# Fitting two helices to a greasy patch with a charged rim

Exposed leucine, methionine and tryptophan side chains invite hydrophobic packing, but the arginines, lysine and bare backbone beside them need either water or a polar partner. That mixture is the problem posed by this site on a polyketide cyclase / dehydrase and lipid transport protein from Andreprevotia.

The target sequence, possibly a single domain: MYRYQIETQVSATPAQLFAAKLNIADWPRWDQGLEATGIDVPVQEGAAFWLRPQGGPTVRMLIETLIAPHCFSDVAVLMGARLRTRSEFIANAQGTLVRETLECWGPLAWLWNRLLVRKLAAGAADEIRTFAGYVVAQS

The starting design, a 74-residue minibinder with two helices: QEEEEEEEEDLEKVLEVVEKALESLMEELEEAKEEGKDDEEVEEYEEEIEQLAWILKLLFEEREEFEEEEEEEQ

The predicted pose of the binder on its target:
Amino acid sequence: MYRYQIETQVSATPAQLFAAKLNIADWPRWDQGLEATGIDVPVQEGAAFWLRPQGGPTVRMLIETLIAPHCFSDVAVLMGARLRTRSEFIANAQGTLVRETLECWGPLAWLWNRLLVRKLAAGAADEIRTFAGYVVAQS
Amino acid sequence: QEEEEEEEEDLEKVLEVVEKALESLMEELEEAKEEGKDDEEVEEYEEEIEQLAWILKLLFEEREEFEEEEEEEQ
Repeated sequence: MYRYQIETQVSATPAQLFAAKLNIADWPRWDQGLEATGIDVPVQEGAAFWLRPQGGPTVRMLIETLIAPHCFSDVAVLMGARLRTRSEFIANAQGTLVRETLECWGPLAWLWNRLLVRKLAAGAADEIRTFAGYVVAQS
Repeated sequence: QEEEEEEEEDLEKVLEVVEKALESLMEELEEAKEEGKDDEEVEEYEEEIEQLAWILKLLFEEREEFEEEEEEEQ
């Protein structure tokens, strides 16, 4: 198993960040690594959704955990692996501490870590800041 | 430096395995179409091929990045 945890302070509130995460079709507006995203069922734990990374195929996704406004967790279905992304929104005096946890497991987790996951982790702080900036601009 | 050379050799071995797996899976897809397999089974092959193609693309990009780093260090 490969695991990374990144924490970044932002000014948006947990409610603002969580609401934006629930709007799955809009993810490409703040996540530049995505060409498209969508969901054909209500947003709830266990719901399937999909995303298409830049230059990649459609990837099946599952919503794992929803605890409004503090936690959004999803799991990507990769060939020979699973990639969990858990976003936690912890309120404080300056806004929100965003804790993002990436976990990759499975027979090919070593390959996906080399090709994708460690790069996602390395860029996570900047992506979180971009996400929060988008959220604030929408308010 | 020895770790970088071992990583490059590992990438080439993995690339060859993935290329062969992709070729084999494409042949299986064509056989499935010729045998008249249903749409769901054909779609499963297509999804696997798409993910292998993505892995191959990422492997090529990783190899290119490795070569650029060597040039900059020289």

All structures and binding outcomes here are computed predictions, not measurements. Each candidate edits the template, meaning the best design so far.

## 1. What does L11F+L58M+L59I do?

Predicted affinity falls, so the starting design remains the template. The binder's Phe11 and Ile59 keep their predecessors' contacts with target Arg114 and Leu115 respectively, while its Met58 touches target Trp112 as well as Leu115. These contacts don't explain the loss.

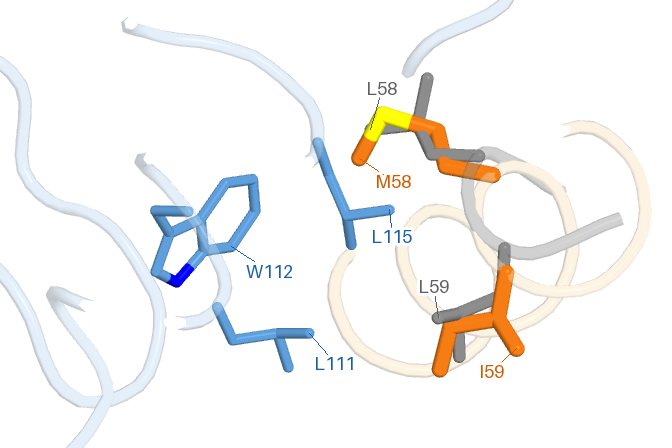
L58M and L59I near target Leu111, Trp112 and Leu115, with old side chains gray, new ones orange and target residues blue. Each close-up shows one of several predicted models, with close polar atoms joined by dashes; the discussion ignores those that don't recur across predictions.

## 2. How does E19K+E48N+I55A fare?

The modelled interaction gets stronger, and this becomes the template. Binder Ala55 still touches target Trp112, and binder Asn48 still touches target Met79; Lys19 has no steady partner. The binder's Val18, Leu25 and Gln51 newly pack against target Leu111, Met79 and Trp112, respectively, though its Trp54 and Leu58 give up some contact. A smaller residue at 55 may let the helices settle closer, but no edit is tested alone.

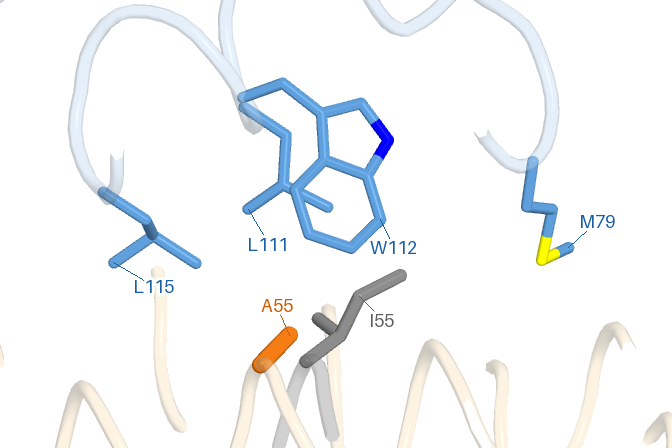
I55A beside target Met79, Leu111, Trp112 and Leu115.

## 3. What about E4L+L25Q+E35K?

Predicted affinity holds about level, and the template stays. Binder positions 4 and 35 make no steady target contact before or after. Its Gln25 meets target Met79 as leucine did, suggesting that this spot tolerates a polar side chain.

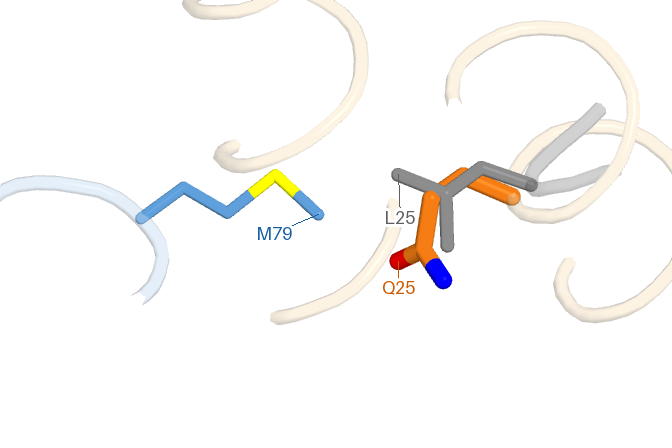
L25Q next to target Met79.

## 4. Where does V18A+L25F+K57I lead?

This candidate is predicted to bind far worse. Binder Ala18 no longer reaches target Leu111, and the isoleucine at binder position 57 cannot replace lysine's hydrogen bond to the target's Gly55 backbone. Either loss could matter, while binder Phe25 keeps contact with target Met79.

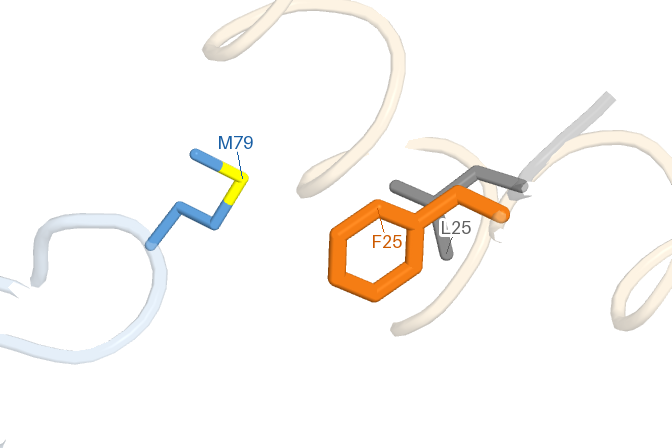
L25F next to target Met79.

## 5. What happens with D10A+V18M+E47D?

The modelled interaction gets much weaker. Binder Asp47, one carbon shorter than glutamate, loses the salt bridge to target Arg60, and Ala10 drops a faint contact with target Arg114. Binder Met18 still touches target Leu111, but the binder's Leu25 and Asn48 leave target Met79, perhaps because the longer residue shifts the fit.

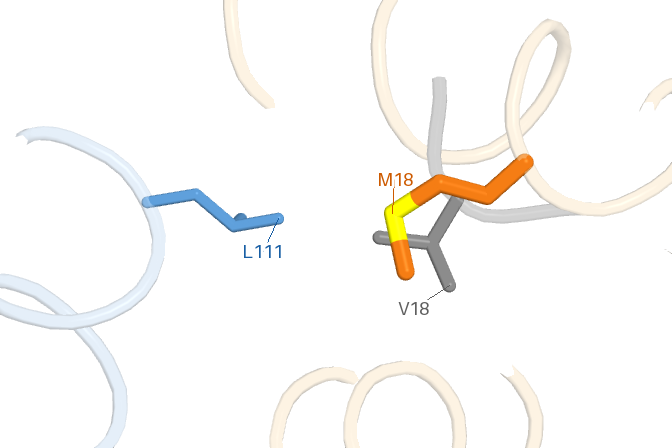
V18M against target Leu111.

## 6. Does L25N+K33I+E50A change the prediction?

Hardly: the set is predicted to be harmless, and the template is kept. Binder Asn25 only grazes target Met79, Ala50 gains packing against target Pro57, and position 33 stays out of contact. A small loss and a small gain may cancel.

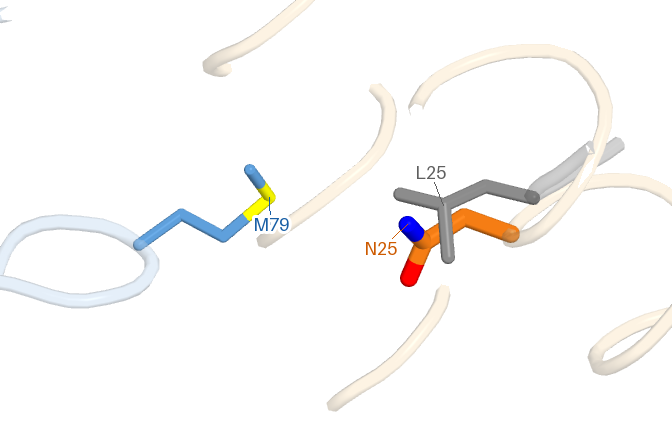
L25N near target Met79.

## 7. What comes of L25Y+A55V+E62Q?

Predicted affinity falls sharply. Binder Val55 adds target Leu111 and Leu115 to its contacts, yet binder Val18 loses Leu111 and Tyr25 loses target Met79, so the extra bulk may prop the surfaces apart. Binder Gln62 hydrogen-bonds to target Arg114 but lacks the charge for glutamate's salt bridge.

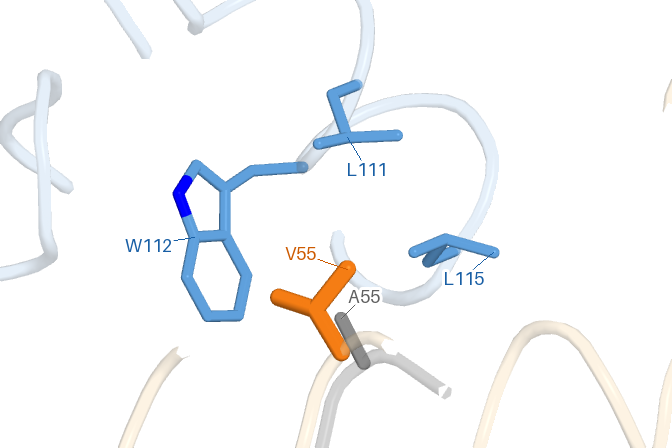
A55V among target Leu111, Trp112 and Leu115.

## 8. How does L11W+Q51V+L59W turn out?

It is predicted to be very harmful. Binder Gln51 hydrogen-bonds to the backbone of target Val77 and Met79 and packs against Leu78, Met79 and Trp112; valine keeps only Trp112. That is a likely cost, although the binder's new Trp11 and Trp59, against target Arg114 and Leu115, could contribute.

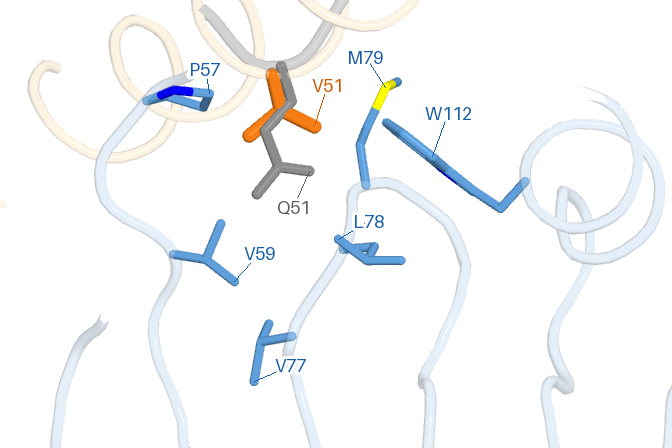
Q51V facing target Val77, Leu78, Met79 and Trp112.

## 9. And N48I+L52M+E62A?

The candidate is predicted to bind worse. Binder Ile48 and Met52 preserve contact with target Met79, but Ala62 forfeits the salt bridge to target Arg114. Binder Val18 and Leu25 also lose their packing, so the cost may be shared.

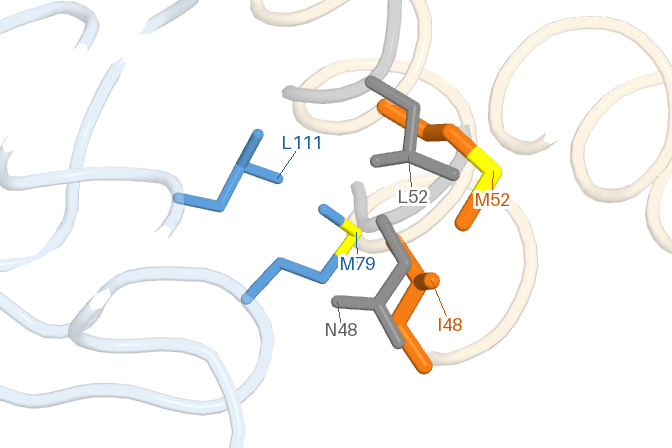
L52M and N48I near target Met79 and Leu111.

## 10. What is the effect of A55M+E70I+E73S?

The modelled interaction weakens. Binder positions 70 and 73 make no steady target contact, which points toward Met55. It spreads across target Met79, Leu111, Trp112 and Leu115, while binder Val18 and Leu25 lose their hold on Leu111 and Met79. One side chain's new contacts can apparently come at its neighbours' expense.

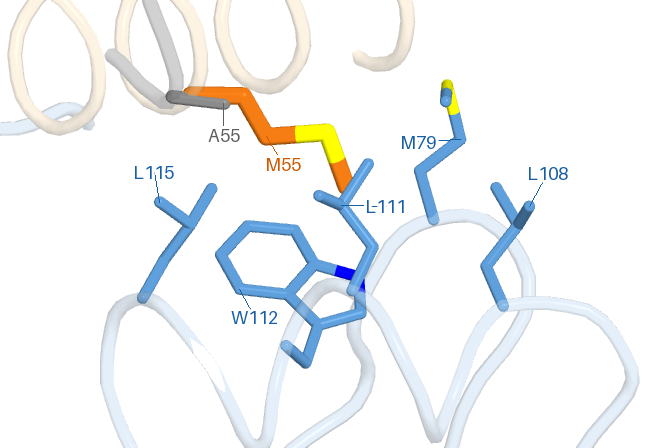
A55M among target Met79, Leu108, Leu111, Trp112 and Leu115.

## 11. What follows from Q51N+A55V+L58W?

Predicted affinity drops steeply, and the complex cannot be placed reliably enough to read its contacts. On the binder, asparagine may be too short for Gln51's hydrogen bonds, and the larger residues at 55 and 58 may crowd the interface, but both ideas are conjecture.

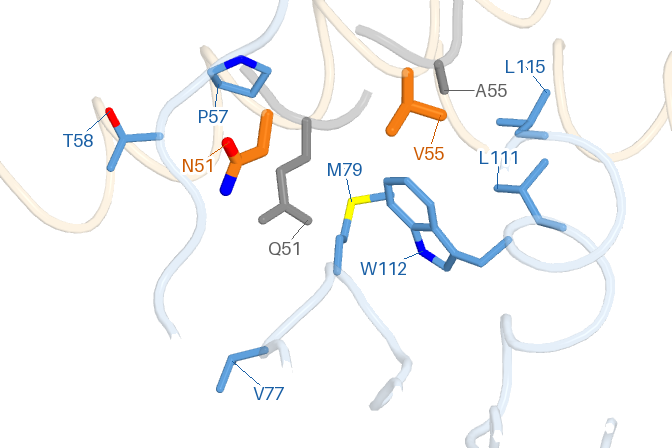
Q51N and A55V near target Val77, Met79, Trp112 and Leu115.

## 12. How about D10E+E34R+E62A?

Together they are predicted to be harmful. Binder Glu10 forms a salt bridge with target Arg114, which aspartate only brushed, while Ala62 gives up the existing bridge to that arginine. Binder Arg34 has no steady partner. The new ion pair does not seem to make up for the old one.

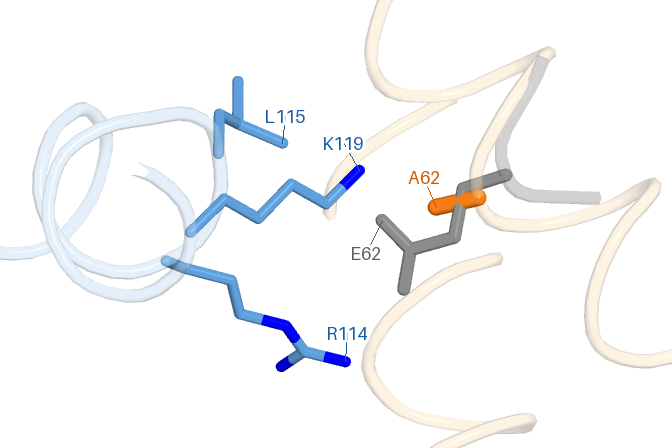
E62A near target Arg114, Leu115 and Lys119.

## 13. What does the model make of L11E+N48W+Q51F?

Predicted affinity is roughly unchanged, so the template stands. Binder Phe51 loses glutamine's hydrogen bonds but covers target Pro57, Val59, Leu78, Met79 and Trp112. Broad aromatic packing may compensate in a way valine cannot, possibly aided by binder Trp48 on target Met79. Binder Glu11, like leucine, just skims target Arg114.

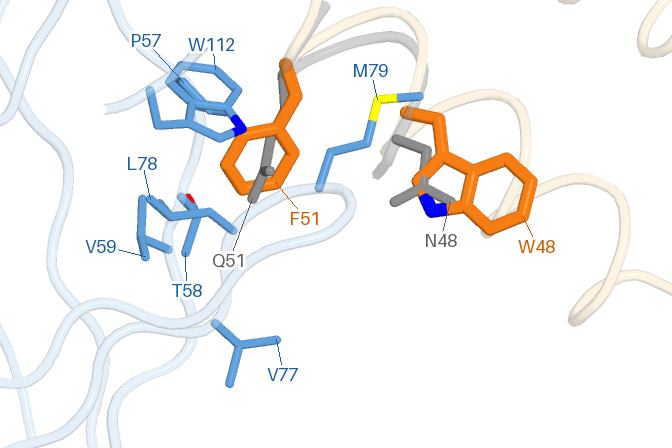
Q51F and N48W near target Pro57, Val59, Leu78, Met79 and Trp112.

## 14. Where does D10Y+L25V+N48I land?

It is predicted to bind worse than the template. Binder Tyr10 lies against target Arg114 without offering a negative charge, and Ile48 keeps touching target Met79. The shorter binder Val25 no longer reaches that methionine, which may be part of the cost.

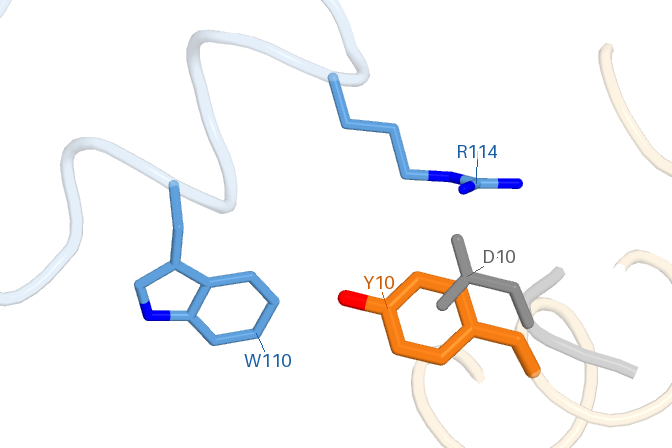
D10Y beside target Trp110 and Arg114.

## 15. What results from V18T+A55N+K57R?

The modelled interaction becomes far weaker. Binder Arg57 preserves the hydrogen bond to target Gly55, but Thr18 retains little of valine's contact with target Leu111. Binder Asn55 puts an amide against target Trp112 and Leu115. Polar groups probably pay to shed their water on this greasy surface.

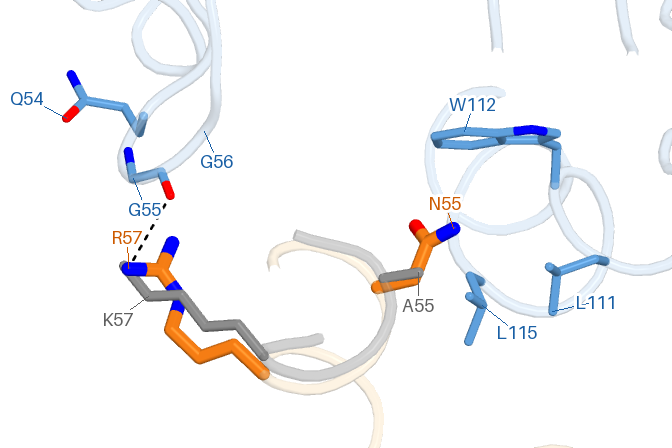
A55N and K57R near target Gly55, Leu111, Trp112 and Leu115.

## 16. How does D10T+L11I+E62P perform?

Predicted affinity falls. Binder Thr10 packs against target Arg114 and Ile11 brushes it, but Pro62 loses the salt bridge. Proline can also disrupt a helix, though alanine's results here suggest that losing the charge may be enough.

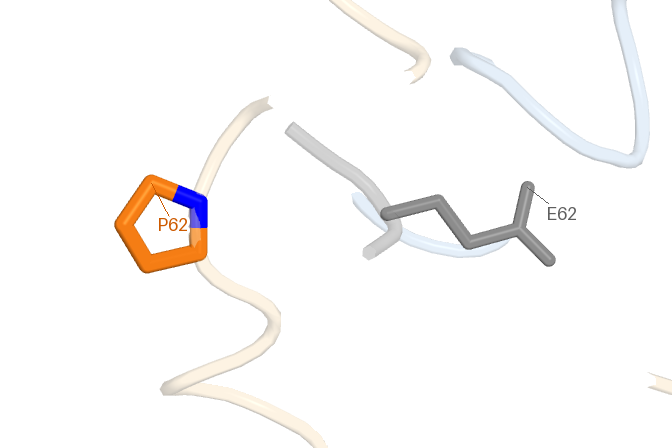
E62P, with the old binder overlaid on the new pose and no target residue near enough to draw.

## 17. What does N48F+Q51M+A55V bring?

A weaker modelled interaction. Binder Met51 packs against target Pro57, Met79 and Trp112 without glutamine's hydrogen bonds, and Phe48 scarcely meets target Met79. With valine at binder position 55, the binder's Val18 and Leu25 again lose their packing, and its Glu47 parts from target Arg60.

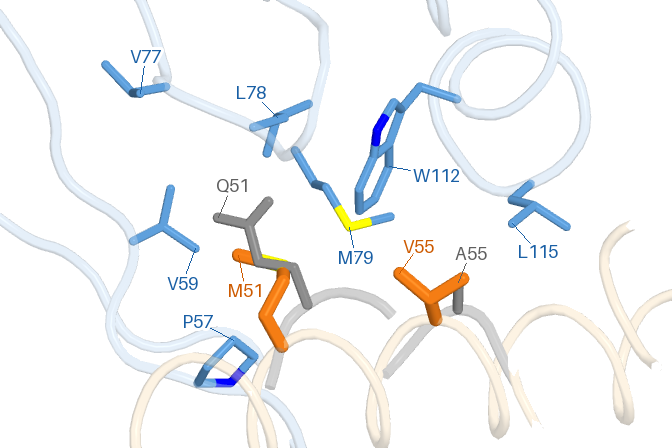
Q51M and A55V near target Pro57, Val77, Met79 and Trp112.

## 18. What happens under L25A+A55Y+E62R?

The candidate is predicted to bind much worse, with no dependable pose to inspect. Plausibly, binder Tyr55 is too large for its space, and binder Arg62 is repelled by the positive charge of target Arg114.

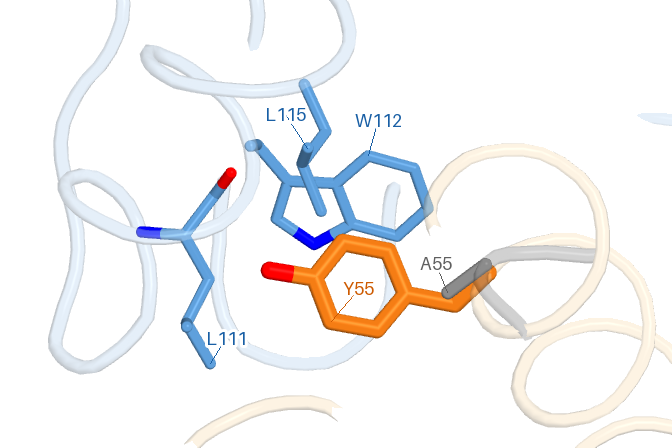
A55Y near target Leu111, Trp112 and Leu115.

## 19. How does E4L+D10E+A21M compare?

Predicted affinity rises, and this becomes the template. Binder Glu10 bridges to target Arg114, this time with binder Glu62 still in place. Binder Met21 reaches target Leu108, which alanine did not, although Ala55 slips off target Trp112. Binder Leu4 has no steady contact, so the gain probably comes from position 10, position 21 or both.

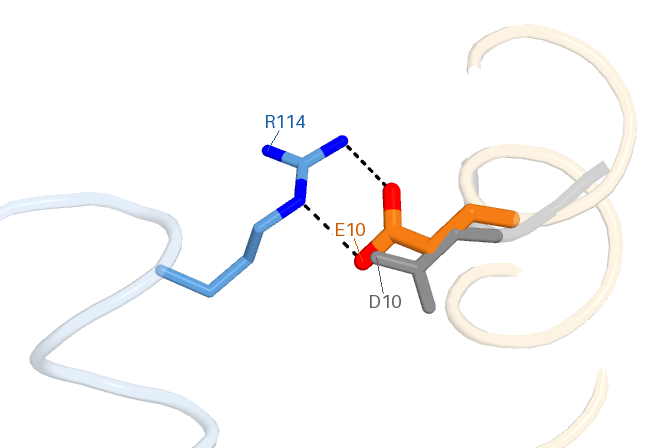
D10E beside target Arg114.

## What this target wants

The best design carries E19K+E48N+I55A from candidate 2 and E4L+D10E+A21M from candidate 19. It is predicted to bind far better than the start, with a confidently modelled interface.

Its sequence: QEELEEEEEELEKVLEVVKKMLESLMEELEEAKEEGKDDEEVEEYEENIEQLAWALKLLFEEREEFEEEEEEEQ

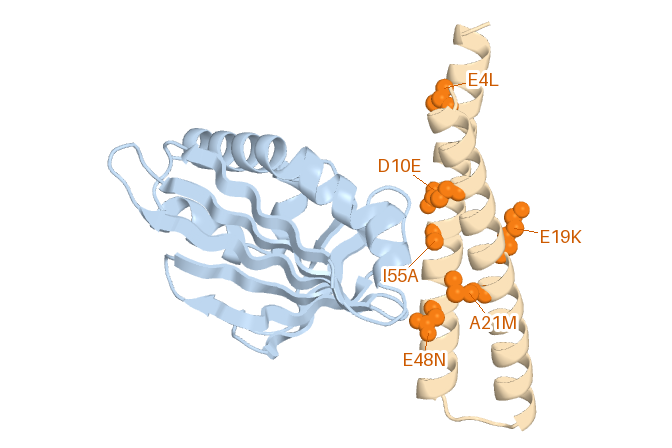
The final complex, with the target pale blue, the binder pale orange and side chains that differ from the start as orange spheres.

Because edits always come in groups, single-position preferences are inferences. On the first helix, the predictions favor a hydrophobic stripe: binder Val14 and Val17 on target Trp110, Val18 on target Leu111, and Met21 on target Leu108. Every candidate replacing Val18 is predicted to bind far worse. Binder Leu25 meets target Met79, and glutamine or asparagine seems tolerable in its place.

On the second helix, the predictions favor binder Gln51 for its hydrogen bonds to the target backbone, with phenylalanine a possible alternative, and a small alanine at 55. Binder Asn48 and Leu52 cover target Met79, Leu59 covers target Leu115, and Lys57 bonds to target Gly55. Binder Trp54, never edited, lies across target Pro53, Gly56, Pro57, Trp112 and Leu116.

At the rim, the predictions favor glutamates: binder position 10 for target Arg114, 47 for target Arg60, and 62 for target Arg114 and Lys119. They argue against removing the negative charge at binder position 62, shortening 51, or filling 55 with anything larger than alanine.